Student: The target is a four helix bundle protein from Roseibacillus, and the site is a helical surface with an adjoining loop. The target's sequence is: MAKGTQYELQERTYQFAVSVRRVLSEEDLPPVCWEDSKQLLRSSGSVGANYIEANDSLSQRDKIYRMRVARKEASESRHWARLLSQTLPASLRDEMATIEDEADQLARILTTIVKKLPPAE

The starting binder is a nanobody, numbered sequentially along its chain: QVQLVETGGGLVQAGGSLRLSCATSGFTSSDYFMGWYRQAPGKERELVASIIFGISIYYADSVKGRFTISRDNAKNTISLEMNSLKPDDTAVYYCNIKTYGRGGSSNWGQGTQVTVSS

Predicted starting complex, target first:
């Protein structure tokens, strides 16, 4: 992956996490949404964190591991966003659907990156 | 319902620092959101920084890297450390707690004025 593309994806994962936090800050969250919201907050932050760690890794084995974790966290974020779309106030549901779609796109991108990584020795 | 008192504002030169404090009457397990907002003349009130569920932190892009939100449970306070202040940070700053159920999050204090001179 070219250097410019790595920076662009890093920023995109950061903005993804920010969008989750902004949407969950907009209105009161009924208690039924709280546990799923906590999970989404954790997983959405972890996508970028693990992507950064993969890019900073000193070994190919750790790079592959961290990139797989980043993909897993993106897929998990999609799952929590999908659940929240069922329980959030109607006013937030379109924004949560946008979050779900971005999580899906990030998971697809990270899947492709993982498939293209050289194998560990 | 929840009483919030902001302090720590003032006049400061660009590049300077201020620490805002928000005294609360106490935190409860229903308090899931704690945030700082600001409102400049002629603009809408905007979220600057927040703590969600006690652990997830948000910063607006305009303050990222310069402002730090924190919570002190022993003192029942929420703080905003503001460094590298710019004239564009001039606003009235308000703290807010969102609580599910009775009381809601509509309580706003008088706010504290921050003025950053160029």
């Amino acid at each position: 992956m070219a250097k410019g593309t790595q920076y662009e994806l890093q920023e995109r994962t950061y903005q993804f996490a920010v969008s989750v936090r902004r949407v969950l800050s907009e209105e009161d969250l009924p208690p039924v949404c709280w546990e799923d919201s906590k999970q989404l907050l954790r997983s959405s932050g972890s996508v970028g964190a693990n992507y950064i760690e993969a890019n900073d890794s000193l070994s190919q084995r750790d790079k592959i591991y961290r990139m797989r974790v980043a993909r897993k966290e993106a897929s998990e974020s999609r799952h929590w966003a999908r659940l929240l779309s069922q329980t959030l106030p109607a006013s937030l549901r379109d924004e949560m659907a946008t979050i779900e779609d971005e999580a899906d796109q990030l998971a697809r991108i990270l899947t492709t990156i993982v498939k293209k990584l050289p194998p560990a020795e | 319902q929840v009483q919030l008192v902001e302090t720590g504002g003032g006049l400061v030169q660009a590049g300077g620092s201020l620490r805002l404090s928000c005294a609360t009457s106490g935190f409860t397990s229903s308090d899931y959101f704690m945030g700082w907002y600001r409102q400049a003349p002629g603009k809408e009130r905007e979220l600057v920084a927040s703590i969600i569920f006690g652990i997830s932190i948000y910063y607006a892009d305009s303050v990222k890297g310069r402002f730090t939100i924190s919570r002190d449970n022993a003192k029942n306070t929420i703080s905003l450390e503001m460094n590298s202040l710019k004239p564009d940070d001039t606003a009235v700053y308000y703290c807010n707690i969102k609580t599910y159920g009775r009381g809601g999050s509509s309580n706003w204090g008088q706010g504290t004025q921050v003025t950053v001179s160029s």

How do they meet?

Tutor: Every structure and binding change here comes from computation, not measurement. The binder's CDR2 loop lays Ile52, Phe53 and Tyr58 across the target's helices, while its Tyr32 in CDR1 and Tyr100 in CDR3 meet the target's Trp34. Each variant mutates the baseline, meaning the best binder so far.

Student: Does serine 30 to glycine hurt binding?

Tutor: No, predicted binding is essentially unchanged, so the baseline stays. Either residue at this CDR1 position only grazes the target's Trp34. The binder's Ser106 gains a hydrogen bond to the target's Asp28, without evident benefit.

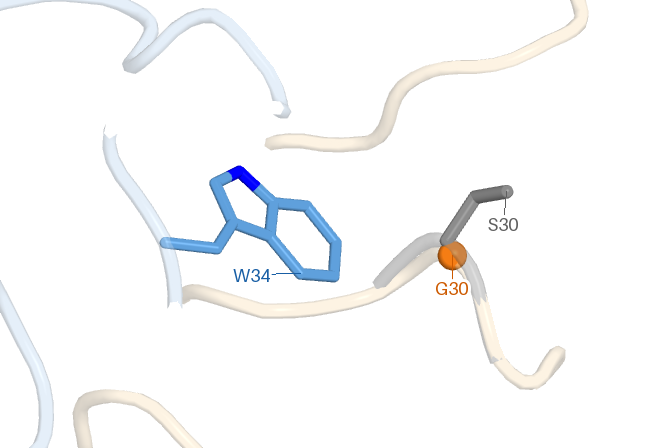
Serine 30 to glycine near the target's Trp34, with the old side chain gray, the new orange and target residues blue. The close-ups each come from a single predicted structure, whose polar contacts are dashed; a bond that most other predictions lack is treated as absent in the text.

Student: Would phenylalanine 53 to tyrosine, with isoleucine 57 to leucine, hurt how the binder sticks?

Tutor: Yes, it's predicted to hurt badly. In CDR2, Phe53 nestles among the target's Leu29, Trp34, Ser37, Lys38 and Leu41, while Ile57 just brushes the target's Arg21. The variant cannot be placed reliably. Burying tyrosine's hydroxyl may be costly, but neither mutation is tested alone.

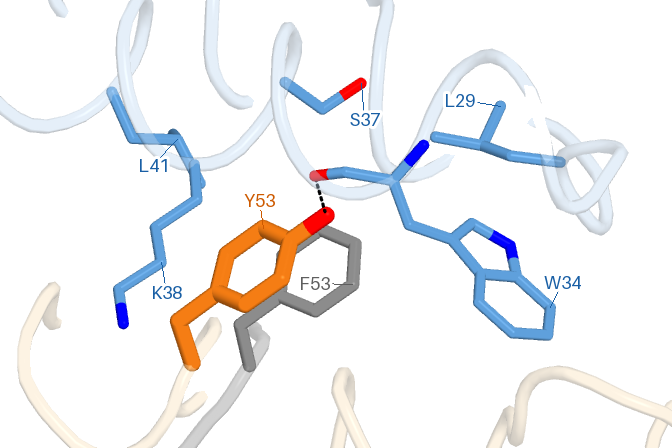
Phenylalanine 53 to tyrosine, with the target's Leu29, Trp34, Ser37, Lys38 and Leu41.

Student: How does serine 30 to aspartate, with glycine 103 to leucine, fare against the baseline?

Tutor: It fares better in the prediction and becomes the baseline. Asp30 still only grazes the target's Trp34, position 103 in CDR3 makes no lasting contact either way, and the binder's framework Lys64 leaves the target's Tyr14. These contacts don't explain the gain.

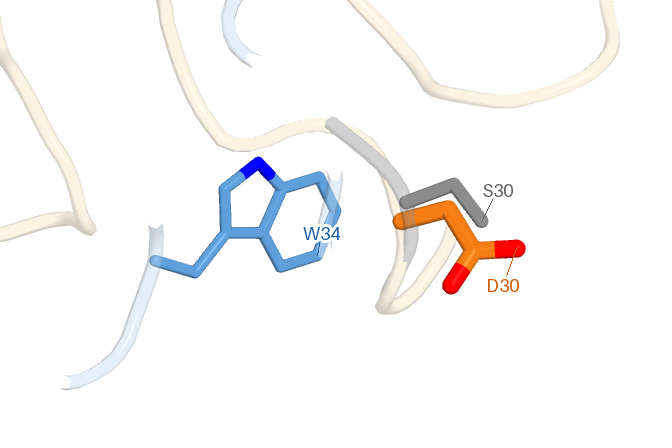
Serine 30 to aspartate, near the target's Trp34.

Student: For lysine 98 to asparagine, which way does binding move?

Tutor: Sharply downward, as modelled. In the baseline, Lys98 in CDR3 hydrogen-bonds to the backbone of the target's Ser25 and lies against its Glu27 and Asp28. The variant has no dependable binding arrangement. Asparagine probably lacks the reach and positive charge that suit this acidic loop.

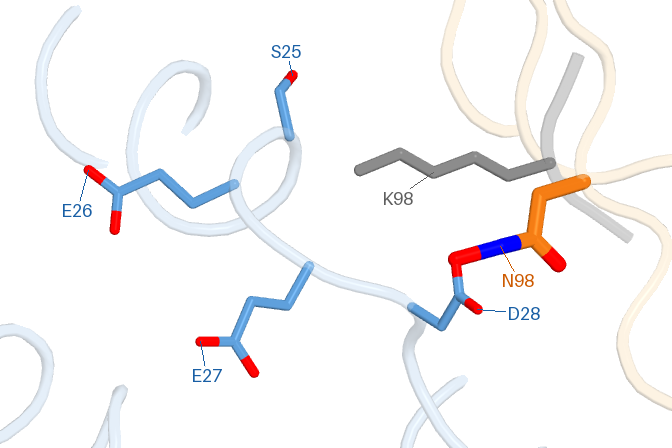
Lysine 98 to asparagine, with the target's Ser25, Glu26, Glu27 and Asp28.

Student: Does tyrosine 58 to glutamate, with tyrosine 100 to phenylalanine, hurt binding?

Tutor: Yes, predicted binding suffers greatly. Tyr58 rests on the target's Val18, Arg21 and Arg22, and Tyr100 on the target's Pro31 and Trp34; the variant's placement is uncertain. Losing the ring at 58 may outweigh any attraction to the arginines, though the mutations' effects can't be separated.

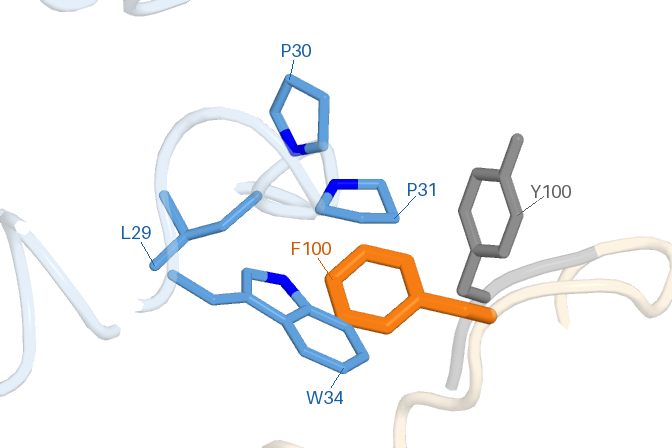
Tyrosine 100 to phenylalanine, overlaid on the earlier pose, with the target's Leu29, Pro30, Pro31 and Trp34.

Student: Would tyrosine 100 to glutamine weaken the binder's hold?

Tutor: No, it's expected to help, and it joins the baseline. Gln100 keeps contact with the target's Pro31 but loses Trp34 in this structure. An aromatic ring seems unnecessary here, though the contacts don't show why glutamine does better.

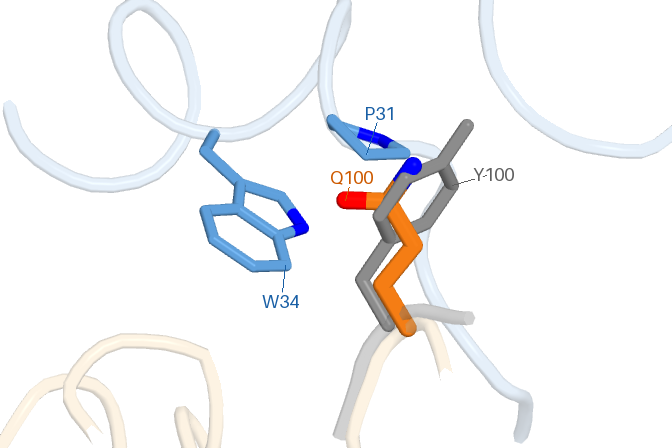
Tyrosine 100 to glutamine, with the target's Pro31 and Trp34.

Student: How does lysine 98 to arginine compare with the baseline?

Tutor: It's predicted to fare better and is kept. Arg98 retains the hydrogen bond to the target's Ser25 backbone, adds one to the Glu27 backbone and forms a salt bridge with Asp28. Its broad, charged tip can engage several oxygens at once, which likely suits this loop. The binder's Ile52 also picks up contact with the target's Leu41.

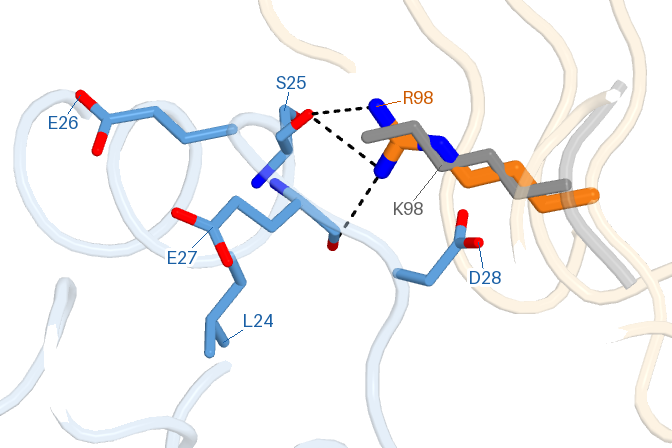
Lysine 98 to arginine, with the target's Leu24 through Asp28.

Student: For serine 106 to aspartate, what is the direction of any change?

Tutor: There is no real change in computed binding, so Ser106 stays. Neither residue at this CDR3 position consistently touches the target, which probably explains the indifference.

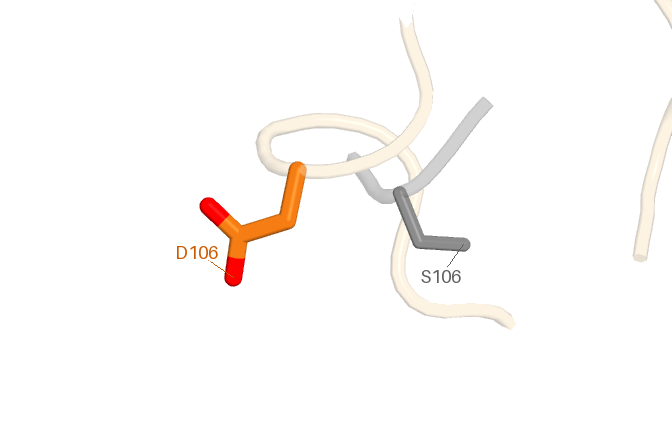
Serine 106 to aspartate, with no target residue close enough to draw.

Student: Does isoleucine 52 to leucine, with leucine 103 back to glycine, hurt binding?

Tutor: No, the pair helps in the prediction, and both carry forward. Leu52 keeps isoleucine's contacts with the target's Arg21 and Leu41 and also reaches Leu24, while position 103 remains uninvolved. Leucine branches farther from the backbone and may fill this largely nonpolar patch better, but its contribution isn't isolated.

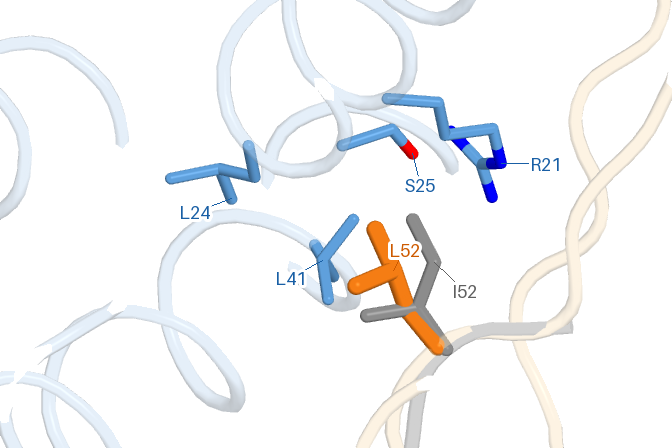
Isoleucine 52 to leucine, with the target's Arg21, Leu24, Ser25 and Leu41.

Student: Would leucine 52 to proline hurt how the binder sticks?

Tutor: Yes, it's predicted to hurt severely. Leucine spans the target's Arg21, Leu24 and Leu41, whereas proline yields no trustworthy complex. Its ring probably falls short of that patch and may distort CDR2.

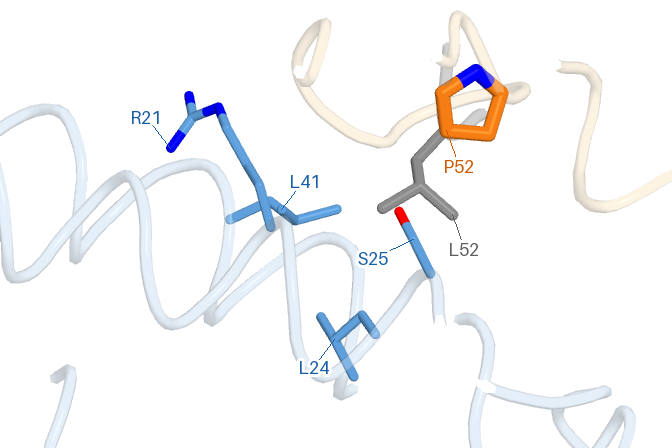
Leucine 52 to proline, overlaid on the earlier pose, with the target's Arg21, Leu24, Ser25 and Leu41.

Student: Briefly, how does serine 50 to proline fare?

Tutor: It fares worse, as modelled. Ser50 in CDR2 hydrogen-bonds to the target's Ser25, which proline, lacking a hydroxyl, hardly touches. The binder's Leu52 also loses the target's Leu24. A new backbone hydrogen bond from the binder's Ser105 to the target's Asp28 apparently doesn't compensate.

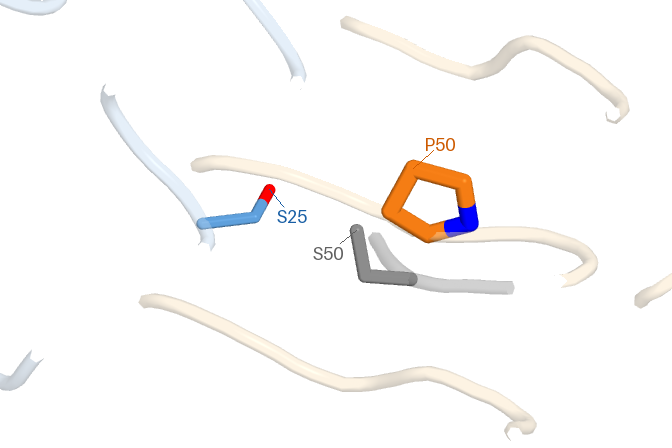
Serine 50 to proline, with the target's Ser25.

Student: For leucine 52 to glycine, which way does binding go?

Tutor: Steeply downward in the prediction. Glycine has no side chain to set against the target's Arg21, Leu24 and Leu41, and no convincing arrangement emerges. It likely leaves a gap and loosens the loop.

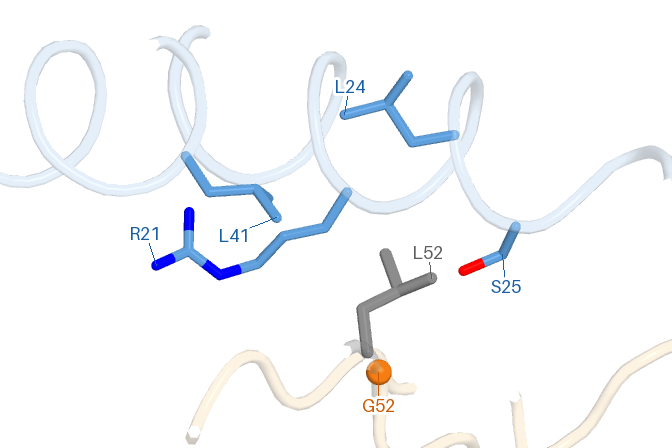
Leucine 52 to glycine, overlaid on the earlier pose, with the target's Arg21, Leu24, Ser25 and Leu41.

Student: Does leucine 52 to asparagine hurt binding?

Tutor: Yes, computed binding is far worse, and the binder's position becomes uncertain. Asparagine resembles leucine in shape but is polar, which suggests that the target's Leu24 and Leu41 need a hydrophobic partner as well as a filled space.

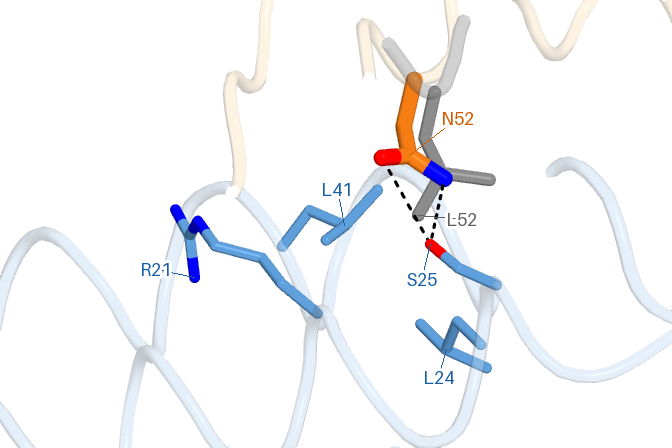
Leucine 52 to asparagine, with the target's Arg21, Leu24, Ser25 and Leu41.

Student: Would tyrosine 32 to leucine weaken the binder's hold?

Tutor: Yes, a large loss is predicted. Tyr32 lies against the target's Leu29 and Trp34 and hydrogen-bonds to the Leu29 backbone. Leu32 makes no lasting contact, presumably because it is shorter and has no hydroxyl. The binder's Phe53 gains contact with the target's Leu29, without rescuing the variant.

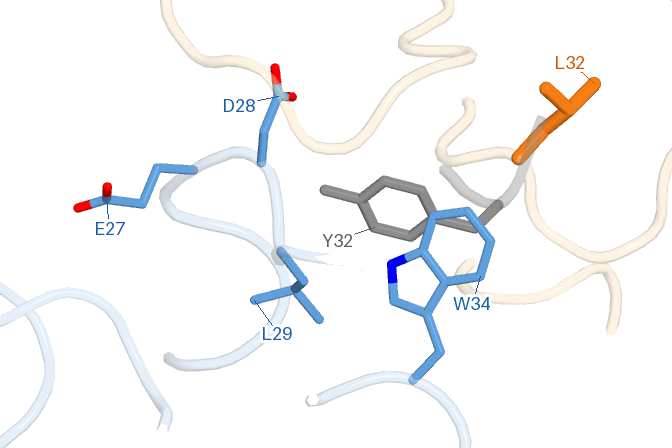
Tyrosine 32 to leucine, with the target's Glu27, Asp28, Leu29 and Trp34.

Student: How does leucine 52 to threonine compare with the baseline?

Tutor: It's predicted to fare much worse. Thr52 touches only the target's Leu41, probably being too short and polar to span the patch. The binder's Ser50 also loses its hydrogen bond, and Arg98 its packing against the acidic loop, although Lys64 and Ser105 gain contacts with the target's Tyr14 and Asp28, respectively.

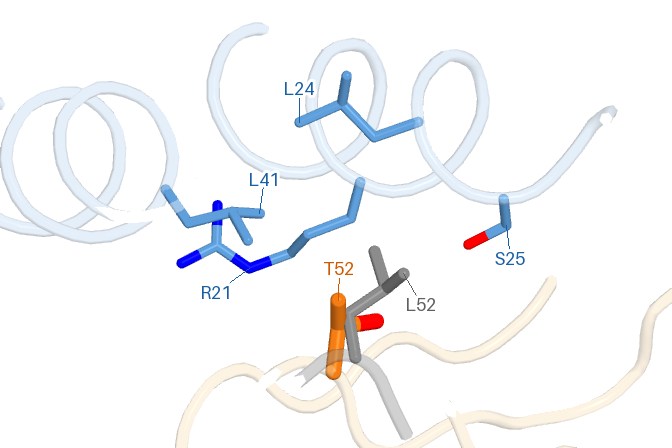
Leucine 52 to threonine, with the target's Arg21, Leu24, Ser25 and Leu41.

Student: For aspartate 30 to glutamate, with tyrosine 58 to leucine, which way does binding move?

Tutor: Downward, as computed, so the baseline stands. Position 30 still just skims the target's Trp34. Leu58 keeps the target's Arg21 and Arg22 but loses Val18. That loss may outweigh new hydrogen bonds from the binder's Lys64 and Ser105, though either mutation could be responsible.

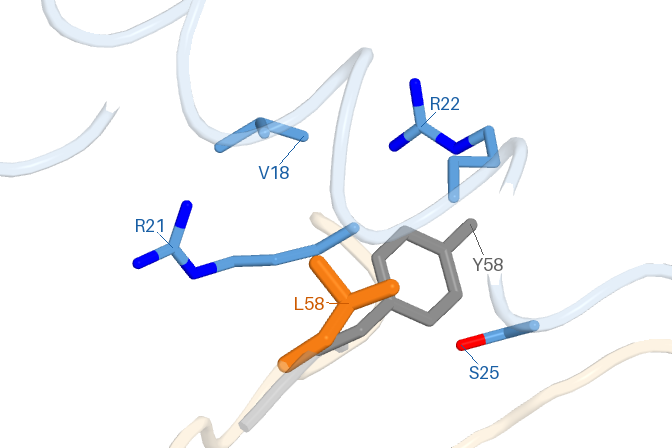
Tyrosine 58 to leucine, with the target's Val18, Arg21, Arg22 and Ser25.

Student: Which design is best overall?

Tutor: The one combining serine 30 to aspartate, isoleucine 52 to leucine, lysine 98 to arginine and tyrosine 100 to glutamine. It is predicted to bind far better than the start, with a confidently modelled interface. Its sequence is: QVQLVETGGGLVQAGGSLRLSCATSGFTSDDYFMGWYRQAPGKERELVASILFGISIYYADSVKGRFTISRDNAKNTISLEMNSLKPDDTAVYYCNIRTQGRGGSSNWGQGTQVTVSS

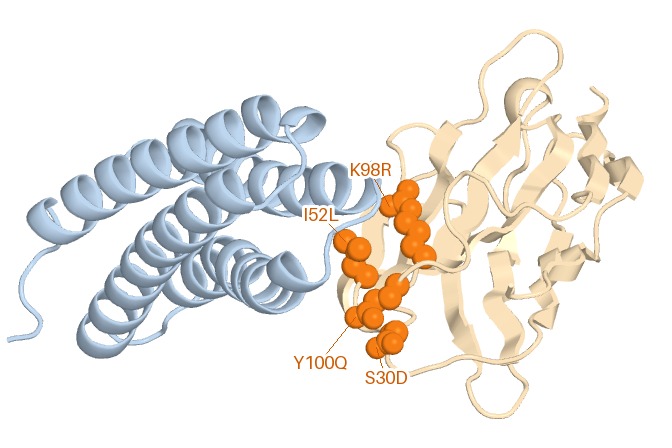
The final complex, with the target pale blue, the binder pale orange and side chains that differ from the start as orange spheres.

Student: What does this target want from a binder?

Tutor: Along the helices, the predictions favor hydrophobic coverage: leucine at binder position 52 against the target's Arg21, Leu24 and Leu41, with Ser50 hydrogen-bonding to the target's Ser25 nearby. They also favor keeping Phe53 by the target's Trp34 and Tyr58 by its Val18, though that evidence comes from paired mutations.

At the target's loop, they favor long side chains that bond to its backbone: the binder's Tyr32 and Arg98, the latter also pairing with the target's Asp28. Glutamine is preferred to tyrosine at 100, where it rests on the target's Trp34 in the final model. Binder positions 30, 103 and 106 make little direct contact.

The predictions argue against small or polar residues at 52, proline at 50 or 52, and shorter side chains at 32 or 98.